Design review of a nanobody against a DUF1150 domain-containing protein

The target was a DUF1150 domain-containing protein from Rhodobacterales.

Target sequence: MSEDHLSKVSLNDRTVYVCAVKVSDLPEKVAQGISEDQIYALNNSNGERLALVKDRSLAFVLARQNELHPVPVH

Starting nanobody, numbered sequentially along the chain: QVQLQESGGGLVQAGGSLRLSCAASERLSRFSGMGWFRQGPGKEREFAAAILFIGDSTYYADSVKGRFTISRDNDKNTVYLQMNSLKPDDTAVYYCAASTLYSSPDIIEESDYNYWGQGTQVTVSS

Predicted starting complex, target first:
């Protein structure tokens, strides 16, 4: 009972969403110096952008390195 | 434009402590992480410490591990470097840096940092 409750809270708090982002859709300040057409964002469950990452595989690696649960989003 | 302003540098005796601050002109959530680099006399600039905002993971150069602690205060848009047990070899200009985009799982690369402060001098006397 308590394990299930703690697991759900911990998983939700540690879940990050890996989202593809077109660099052309970013504000100019953020896009400056980025040569890629598409990069990846790691967003938390509250919708806050936690990181921008060059490669999709790197986004998953960085999330897992930080003890987070990365989930892809189309 | 984003500005980073370091403070807290100065002269301190070996074994002493200092805390550096880096105030950003924007919310820290605009960045993927922040760090400190340092350049000693006649040396190339080197990585000292960083914090990734994705879970508050911290990273340290071997030369400062156990003595330096990086932290942040989102309400103040500020990152701190607590430097304890200082040695003369820690004498350097300390630069705050911020990254928008990470291209490596290893966050010590200067090329991943888009914004830089002007630096603050730390001098450790023996």
């Amino acid at each position: 009972m308590s394990e299930d409750h703690l697991s759900k809270v911990s998983l939700n708090d540690r879940t990050v969403y890996v989202c593809a982002v077109k660099v052309s859709d970013l504000p100019e300040k953020v896009a400056q110096g980025i040569s890629e057409d598409q990069i990846y964002a790691l967003n938390n469950s509250n919708g806050e952008r936690l990181a921008l990452v060059k490669d999709r595989s790197l986004a998953f690696v960085l999330a897992r390195q930080n003890e987070l649960h990365p989930v892809p989003v189309h | 434009q984003v500005q980073l302003q370091e403070s807290g540098g100065g002269l301190v005796q070996a074994g002493g402590s200092l805390r550096l601050s880096c105030a950003a002109s924007e919310r820290l959530s605009r960045f993927s992480g922040m760090g400190w680099f340092r350049q000693g006399p006649g040396k190339e600039r080197e990585f000292a410490a960083a914090i990734l905002f994705i879970g508050d993971s911290t990273y340290y150069a071997d030369s400062v591990k156990g003595r330096f602690t990086i932290s942040r205060d989102n309400d103040k848009n500020t990152v701190y470097l607590q430097m304890n047990s200082l040695k003369p070899d820690d004498t350097a200009v300390y630069y705050c840096a911020a990254s928008t985009l990470y291209s490596s799982p290893d966050i010590i690369e200067e090329s991943d940092y888009n914004y830089w402060g002007q630096g603050t001098q730390v001098t450790v006397s023996s």

All structures here were predicted, and every verdict on binding was computed from their interfaces rather than measured.

The first design made the CDR3 mutation Y102I, replacing a tyrosine whose backbone hydrogen-bonded to the backbone of target Leu52 and Lys54. Predicted engagement with the target intensified greatly, and this design became the current lead. Ile102 kept the backbone pairing and added contact with Leu62 on a target helix. A compact aliphatic side chain probably suited this leucine-rich surface better than a broad aromatic ring.

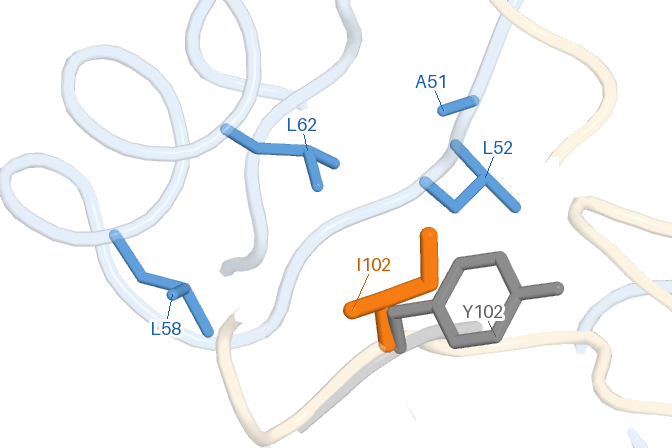
Y102I near target Ala51, Leu52, Leu58 and Leu62, with the old side chain gray, the new one orange and target residues blue. Throughout, dashed lines are the polar contacts of just the one model drawn; the discussion ignores those that don't recur across predictions.

S57N/I102Q/P105S changed CDR2 Ser57, which hydrogen-bonded to target Asn66, along with Ile102 and CDR3 Pro105, which rested against target Leu58. The combination made for a much worse predicted binder. Asn57 and Gln102 preserved their predecessors' contacts, but Ser105 only grazed target Leu58, Val61 and Gln65. The binder's Arg30 and Ser32 also lost their packing against target Lys29 and Ala51, respectively. Placing polar groups against a hydrophobic helix face may have been costly, though no one mutation could be blamed.

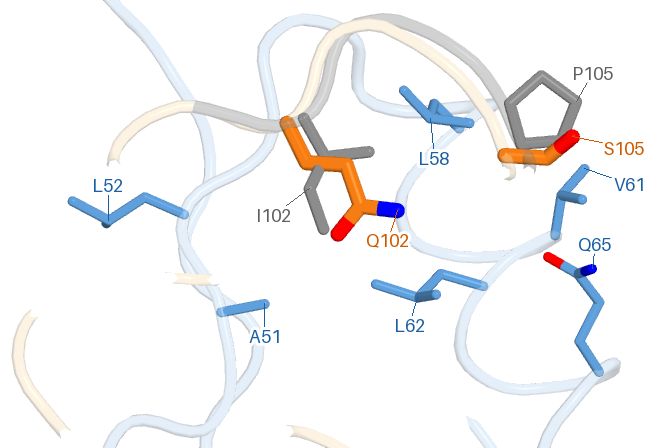
I102Q and P105S near target Leu52, Leu58, Val61, Leu62 and Gln65.

In L52H/S104V/P105H, the binder's CDR2 Leu52 had lightly touched target Leu62 and Asn66, while Ser104 had brushed Leu58 and Pro105 had packed against it. Following these mutations, the nanobody was expected to bind far less tightly. It could not be placed reliably on the target, so its contacts were unknown. Histidines near the helix's leucines and the loss of proline's rigidity were both plausible causes.

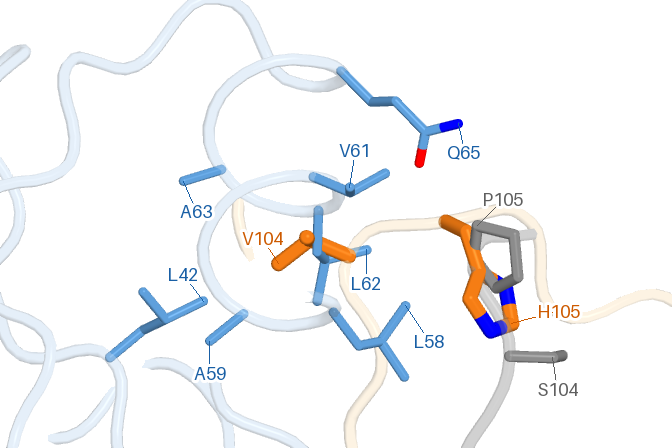
P105H and S104V laid onto the earlier design's pose, near target Leu58, Val61, Leu62 and Gln65.

S32T added a methyl group to CDR1 Ser32, which sat against target Ala51 and hydrogen-bonded to the backbone of target Leu52. For this variant, modelled binding deteriorated sharply. Thr32 still met Ala51, but the hydrogen bond was gone. In this particular design, the extra branch may have shifted the hydroxyl away from the target strand.

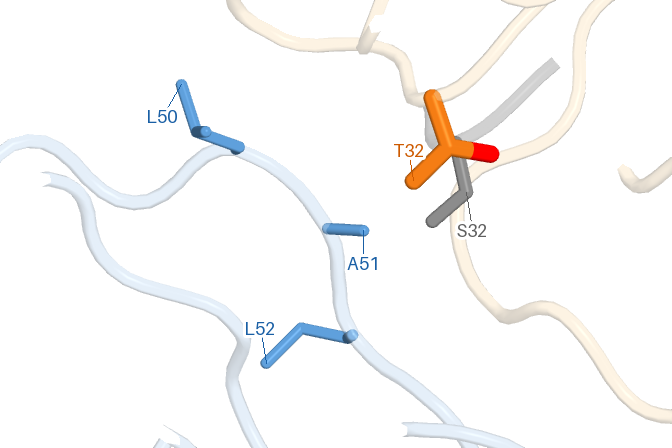
S32T beside target Leu50, Ala51 and Leu52.

E26K reversed the charge of CDR1 Glu26, the salt-bridge partner of target Lys29. Versus the current lead, the variant was predicted to be the weaker binder. Lys26 found no lasting partner, and the binder's Arg30 lost both its packing against Lys29 and its hydrogen bond to that residue's backbone. The acid had probably helped hold CDR1 beside the target's lysine.

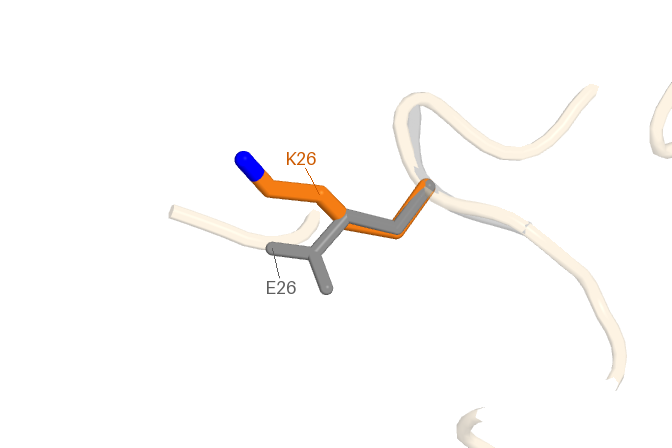
E26K, with the old binder laid onto the new pose and no target residue near enough to draw.

S32T/L52I/I102Y altered the binder's Ser32 at the target strand, its Leu52 at the fringe of Leu62 and Asn66, and its Ile102, which paired with the target backbone and touched Leu62. With these applied, computed binding was greatly reduced. Yet Thr32 kept its hydrogen bond, Ile52 still skimmed Leu62, and Tyr102 retained the backbone pairing while reaching target Val53, Leu58 and Leu62. The contacts did not explain the drop, although it agreed with the earlier preference for isoleucine over tyrosine.

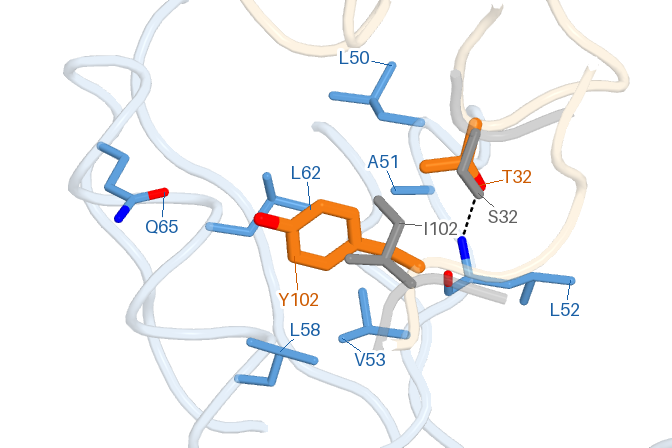
I102Y and S32T near target Ala51, Leu52, Val53, Leu58 and Leu62.

I102F put phenylalanine in place of the isoleucine that lay against target Leu62. Predicted engagement faded markedly. The backbone pairing survived, but Phe102 lost the Leu62 contact, and gains at target Asn66 by the binder's Ser57 and Tyr59 did not compensate. Since phenylalanine lacks a hydroxyl, the ring itself was probably what had made tyrosine a poor fit.

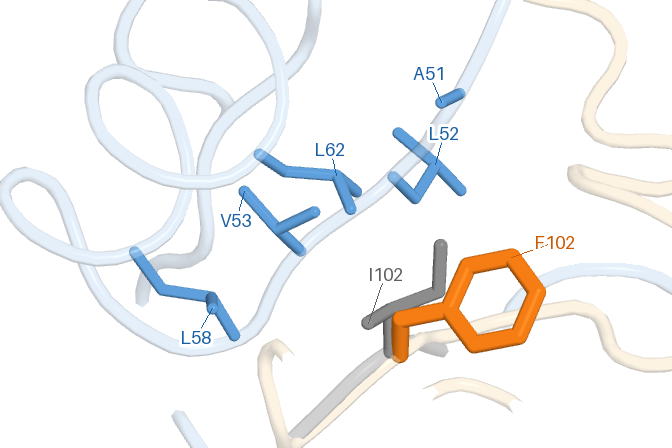
I102F near target Leu52, Val53, Leu58 and Leu62.

S104Y enlarged CDR3 Ser104, which only just reached target Leu58. Against the target, this made for a worse binder in the model. Tyr104 had the same marginal contact, so its bulk added no useful packing, but the contacts gave no clear cause for the decline.

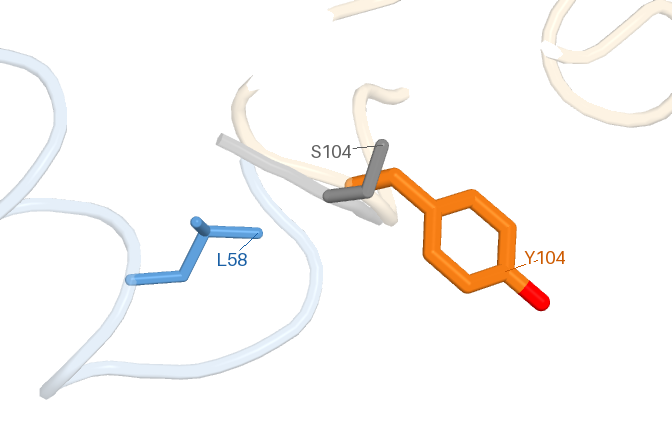
S104Y beside target Leu58.

P105V exchanged the proline resting on target Leu58 for another small hydrophobic residue. Following this mutation, the nanobody was predicted to bind less tightly, even though Val105 touched target Val61 and Gln65 as well as Leu58. Proline's value may therefore have come from restraining the CDR3 backbone, which valine cannot do in the same way.

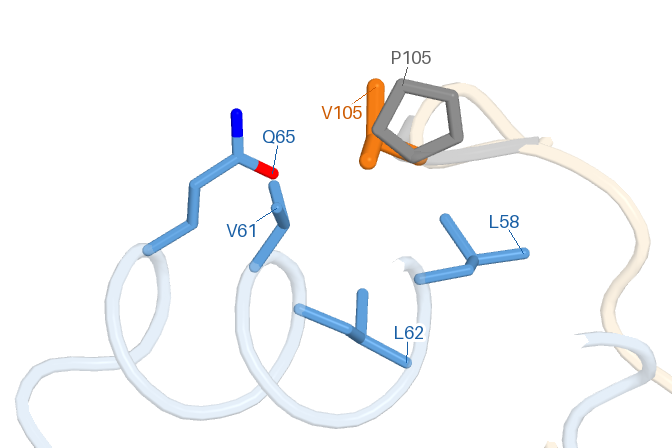
P105V against target Leu58, Val61, Leu62 and Gln65.

E26R replaced the glutamate paired with target Lys29 by arginine. For this variant, computed binding deteriorated. Arg26 put its positive charge close to Lys29, and the binder's Arg30 again lost its hydrogen bond to the target backbone. Together with the lysine result, this suggested that the position needed its negative charge.

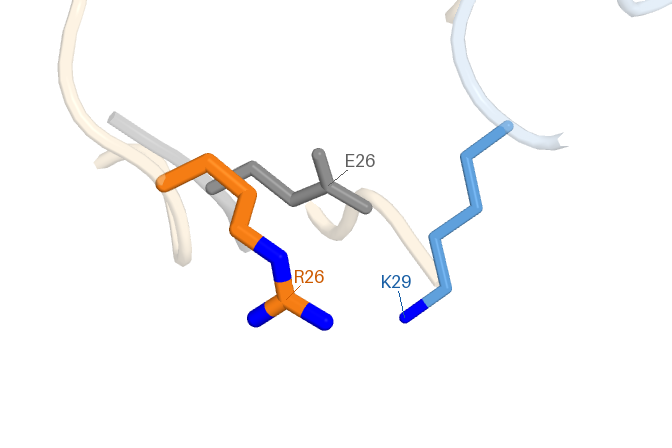
E26R beside target Lys29.

S103T modified the CDR3 serine lying against target Lys54. Versus the current lead, it was probably an equally good binder, and it was not carried forward. Thr103 made the same contact, suggesting room for a methyl group but no reward for one.

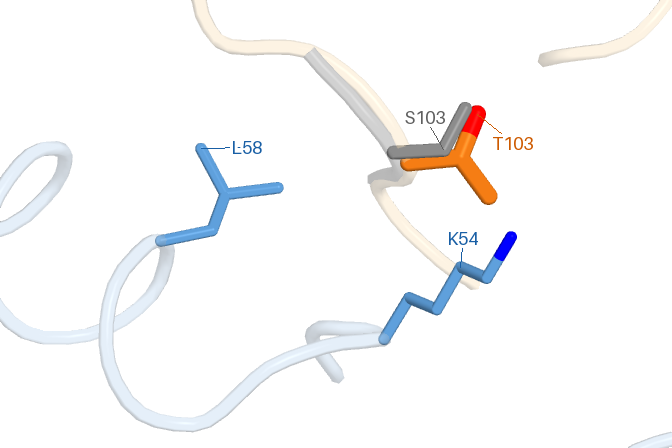
S103T near target Lys54 and Leu58.

S32R introduced a long, charged side chain where serine had met target Ala51 and the Leu52 backbone. With it applied, predicted binding was severely reduced, and no dependable bound arrangement emerged. Arginine was probably too large for a site so close to the target strand.

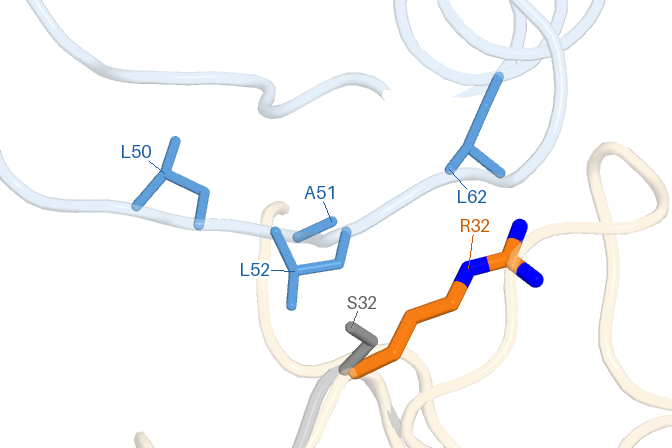
S32R laid onto the earlier design's pose, near target Leu50, Ala51, Leu52 and Leu62.

S32T/I107G/N114Y combined a change at that same strand-facing serine with mutations of CDR3 Ile107 and Asn114, neither of which had consistently touched the target. Predicted engagement intensified, and all three mutations entered the current lead. Thr32 kept both of serine's contacts, Gly107 stayed clear of the target, and Tyr114 settled against the target loop at Gln32 and Gly33. The binder's Tyr115 gained a hydrogen bond to target Gln32, Pro105 gained one through its backbone to Gln65, and Ile102 traded Leu62 for Val53. The new tyrosine contact was a plausible contributor, but its effect was not isolated. Threonine's acceptability at position 32 evidently depended on the accompanying mutations.

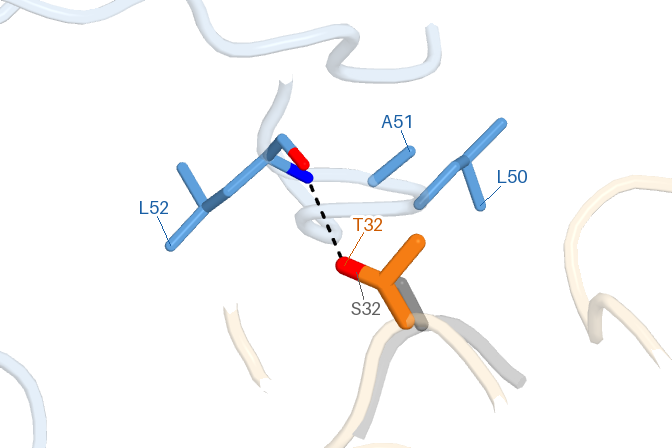
S32T, from the triple mutant, beside target Leu50, Ala51 and Leu52.

S99A removed the hydroxyl from CDR3 Ser99, which had no persistent contact with the target. It made for a better predicted binder and was carried into the current lead. Ala99 did not contact the target either, but the binder's Tyr115 now packed against target Gln32. The benefit was presumably indirect, perhaps through a small adjustment of the loop.

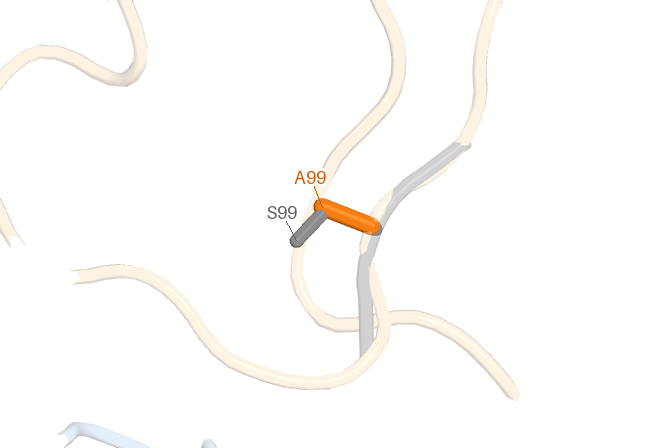
S99A, with no target residue near enough to draw.

Y59D replaced CDR2 Tyr59, which hydrogen-bonded to target Gln65. Following this mutation, the nanobody was expected to bind about as tightly as the current lead, which stayed in place. Asp59 made no stable contact, so the hydrogen bond apparently contributed little.

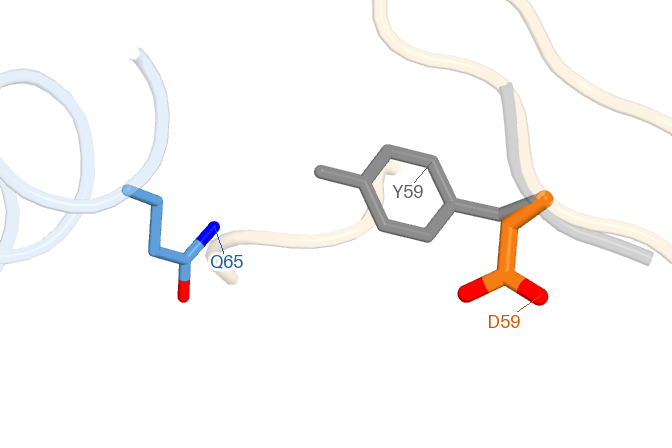
Y59D near target Gln65.

T32V/S103W/P105S changed Thr32 at target Ala51 and Leu52, Ser103 at Lys54, and Pro105 at Leu58 and Gln65. For this variant, predicted binding deteriorated greatly, and its position on the target was too uncertain to assign contacts. Valine removed a hydrogen-bonding hydroxyl, tryptophan added considerable bulk, and serine loosened the loop. Any of these could have contributed.

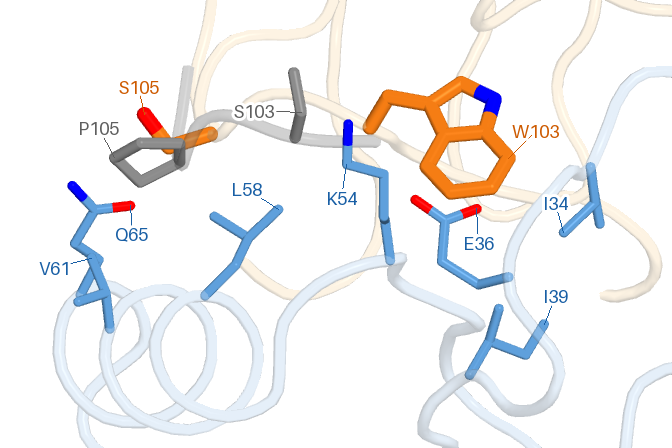
S103W and P105S near target Ile34, Ile39, Lys54, Leu58, Val61 and Gln65.

The best design overall carried S32T/S99A/Y102I/I107G/N114Y. Its interface was modelled with confidence, and it was predicted to bind far better than the starting nanobody.

Final sequence: QVQLQESGGGLVQAGGSLRLSCAASERLSRFTGMGWFRQGPGKEREFAAAILFIGDSTYYADSVKGRFTISRDNDKNTVYLQMNSLKPDDTAVYYCAAATLISSPDGIEESDYYYWGQGTQVTVSS

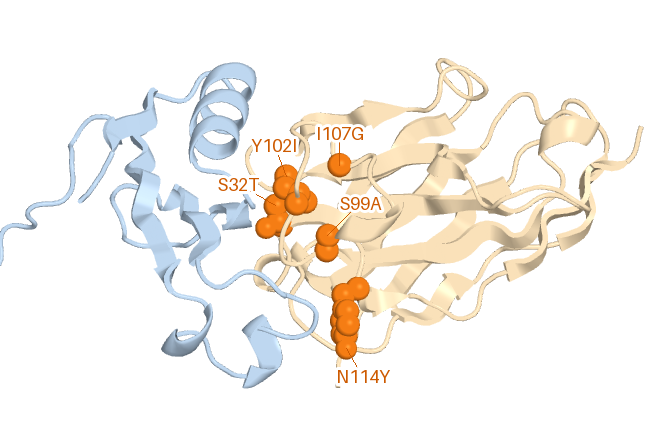
The final complex, with the target pale blue, the binder pale orange and side chains that differ from the start shown as orange spheres.

The predictions favored a binder whose CDR3 paired backbone to backbone with target Leu52 and Lys54, with isoleucine at position 102 rather than an aromatic ring. Hydrophobic support came from the binder's Leu101, against target Ile34, Ile39 and Leu52 through Lys54, and from its Ile54, against Leu42, Leu50, Leu62 and Leu68. Neither was varied, nor was Tyr115, which hydrogen-bonded to target Gln32 and the Lys29 backbone.

Around that core, the models favored glutamate at binder position 26 for target Lys29, proline at 105 against Leu58, and alanine at 99. Position 32 suited a small hydroxyl side chain that could reach the Leu52 backbone, with threonine faring well only alongside Gly107 and Tyr114. Serine and threonine served equally at 103, and Tyr59 appeared dispensable. The predictions argued against positive charge at 26, arginine at 32, tyrosine at 104 and replacing Pro105, even with a residue that touched more of the target.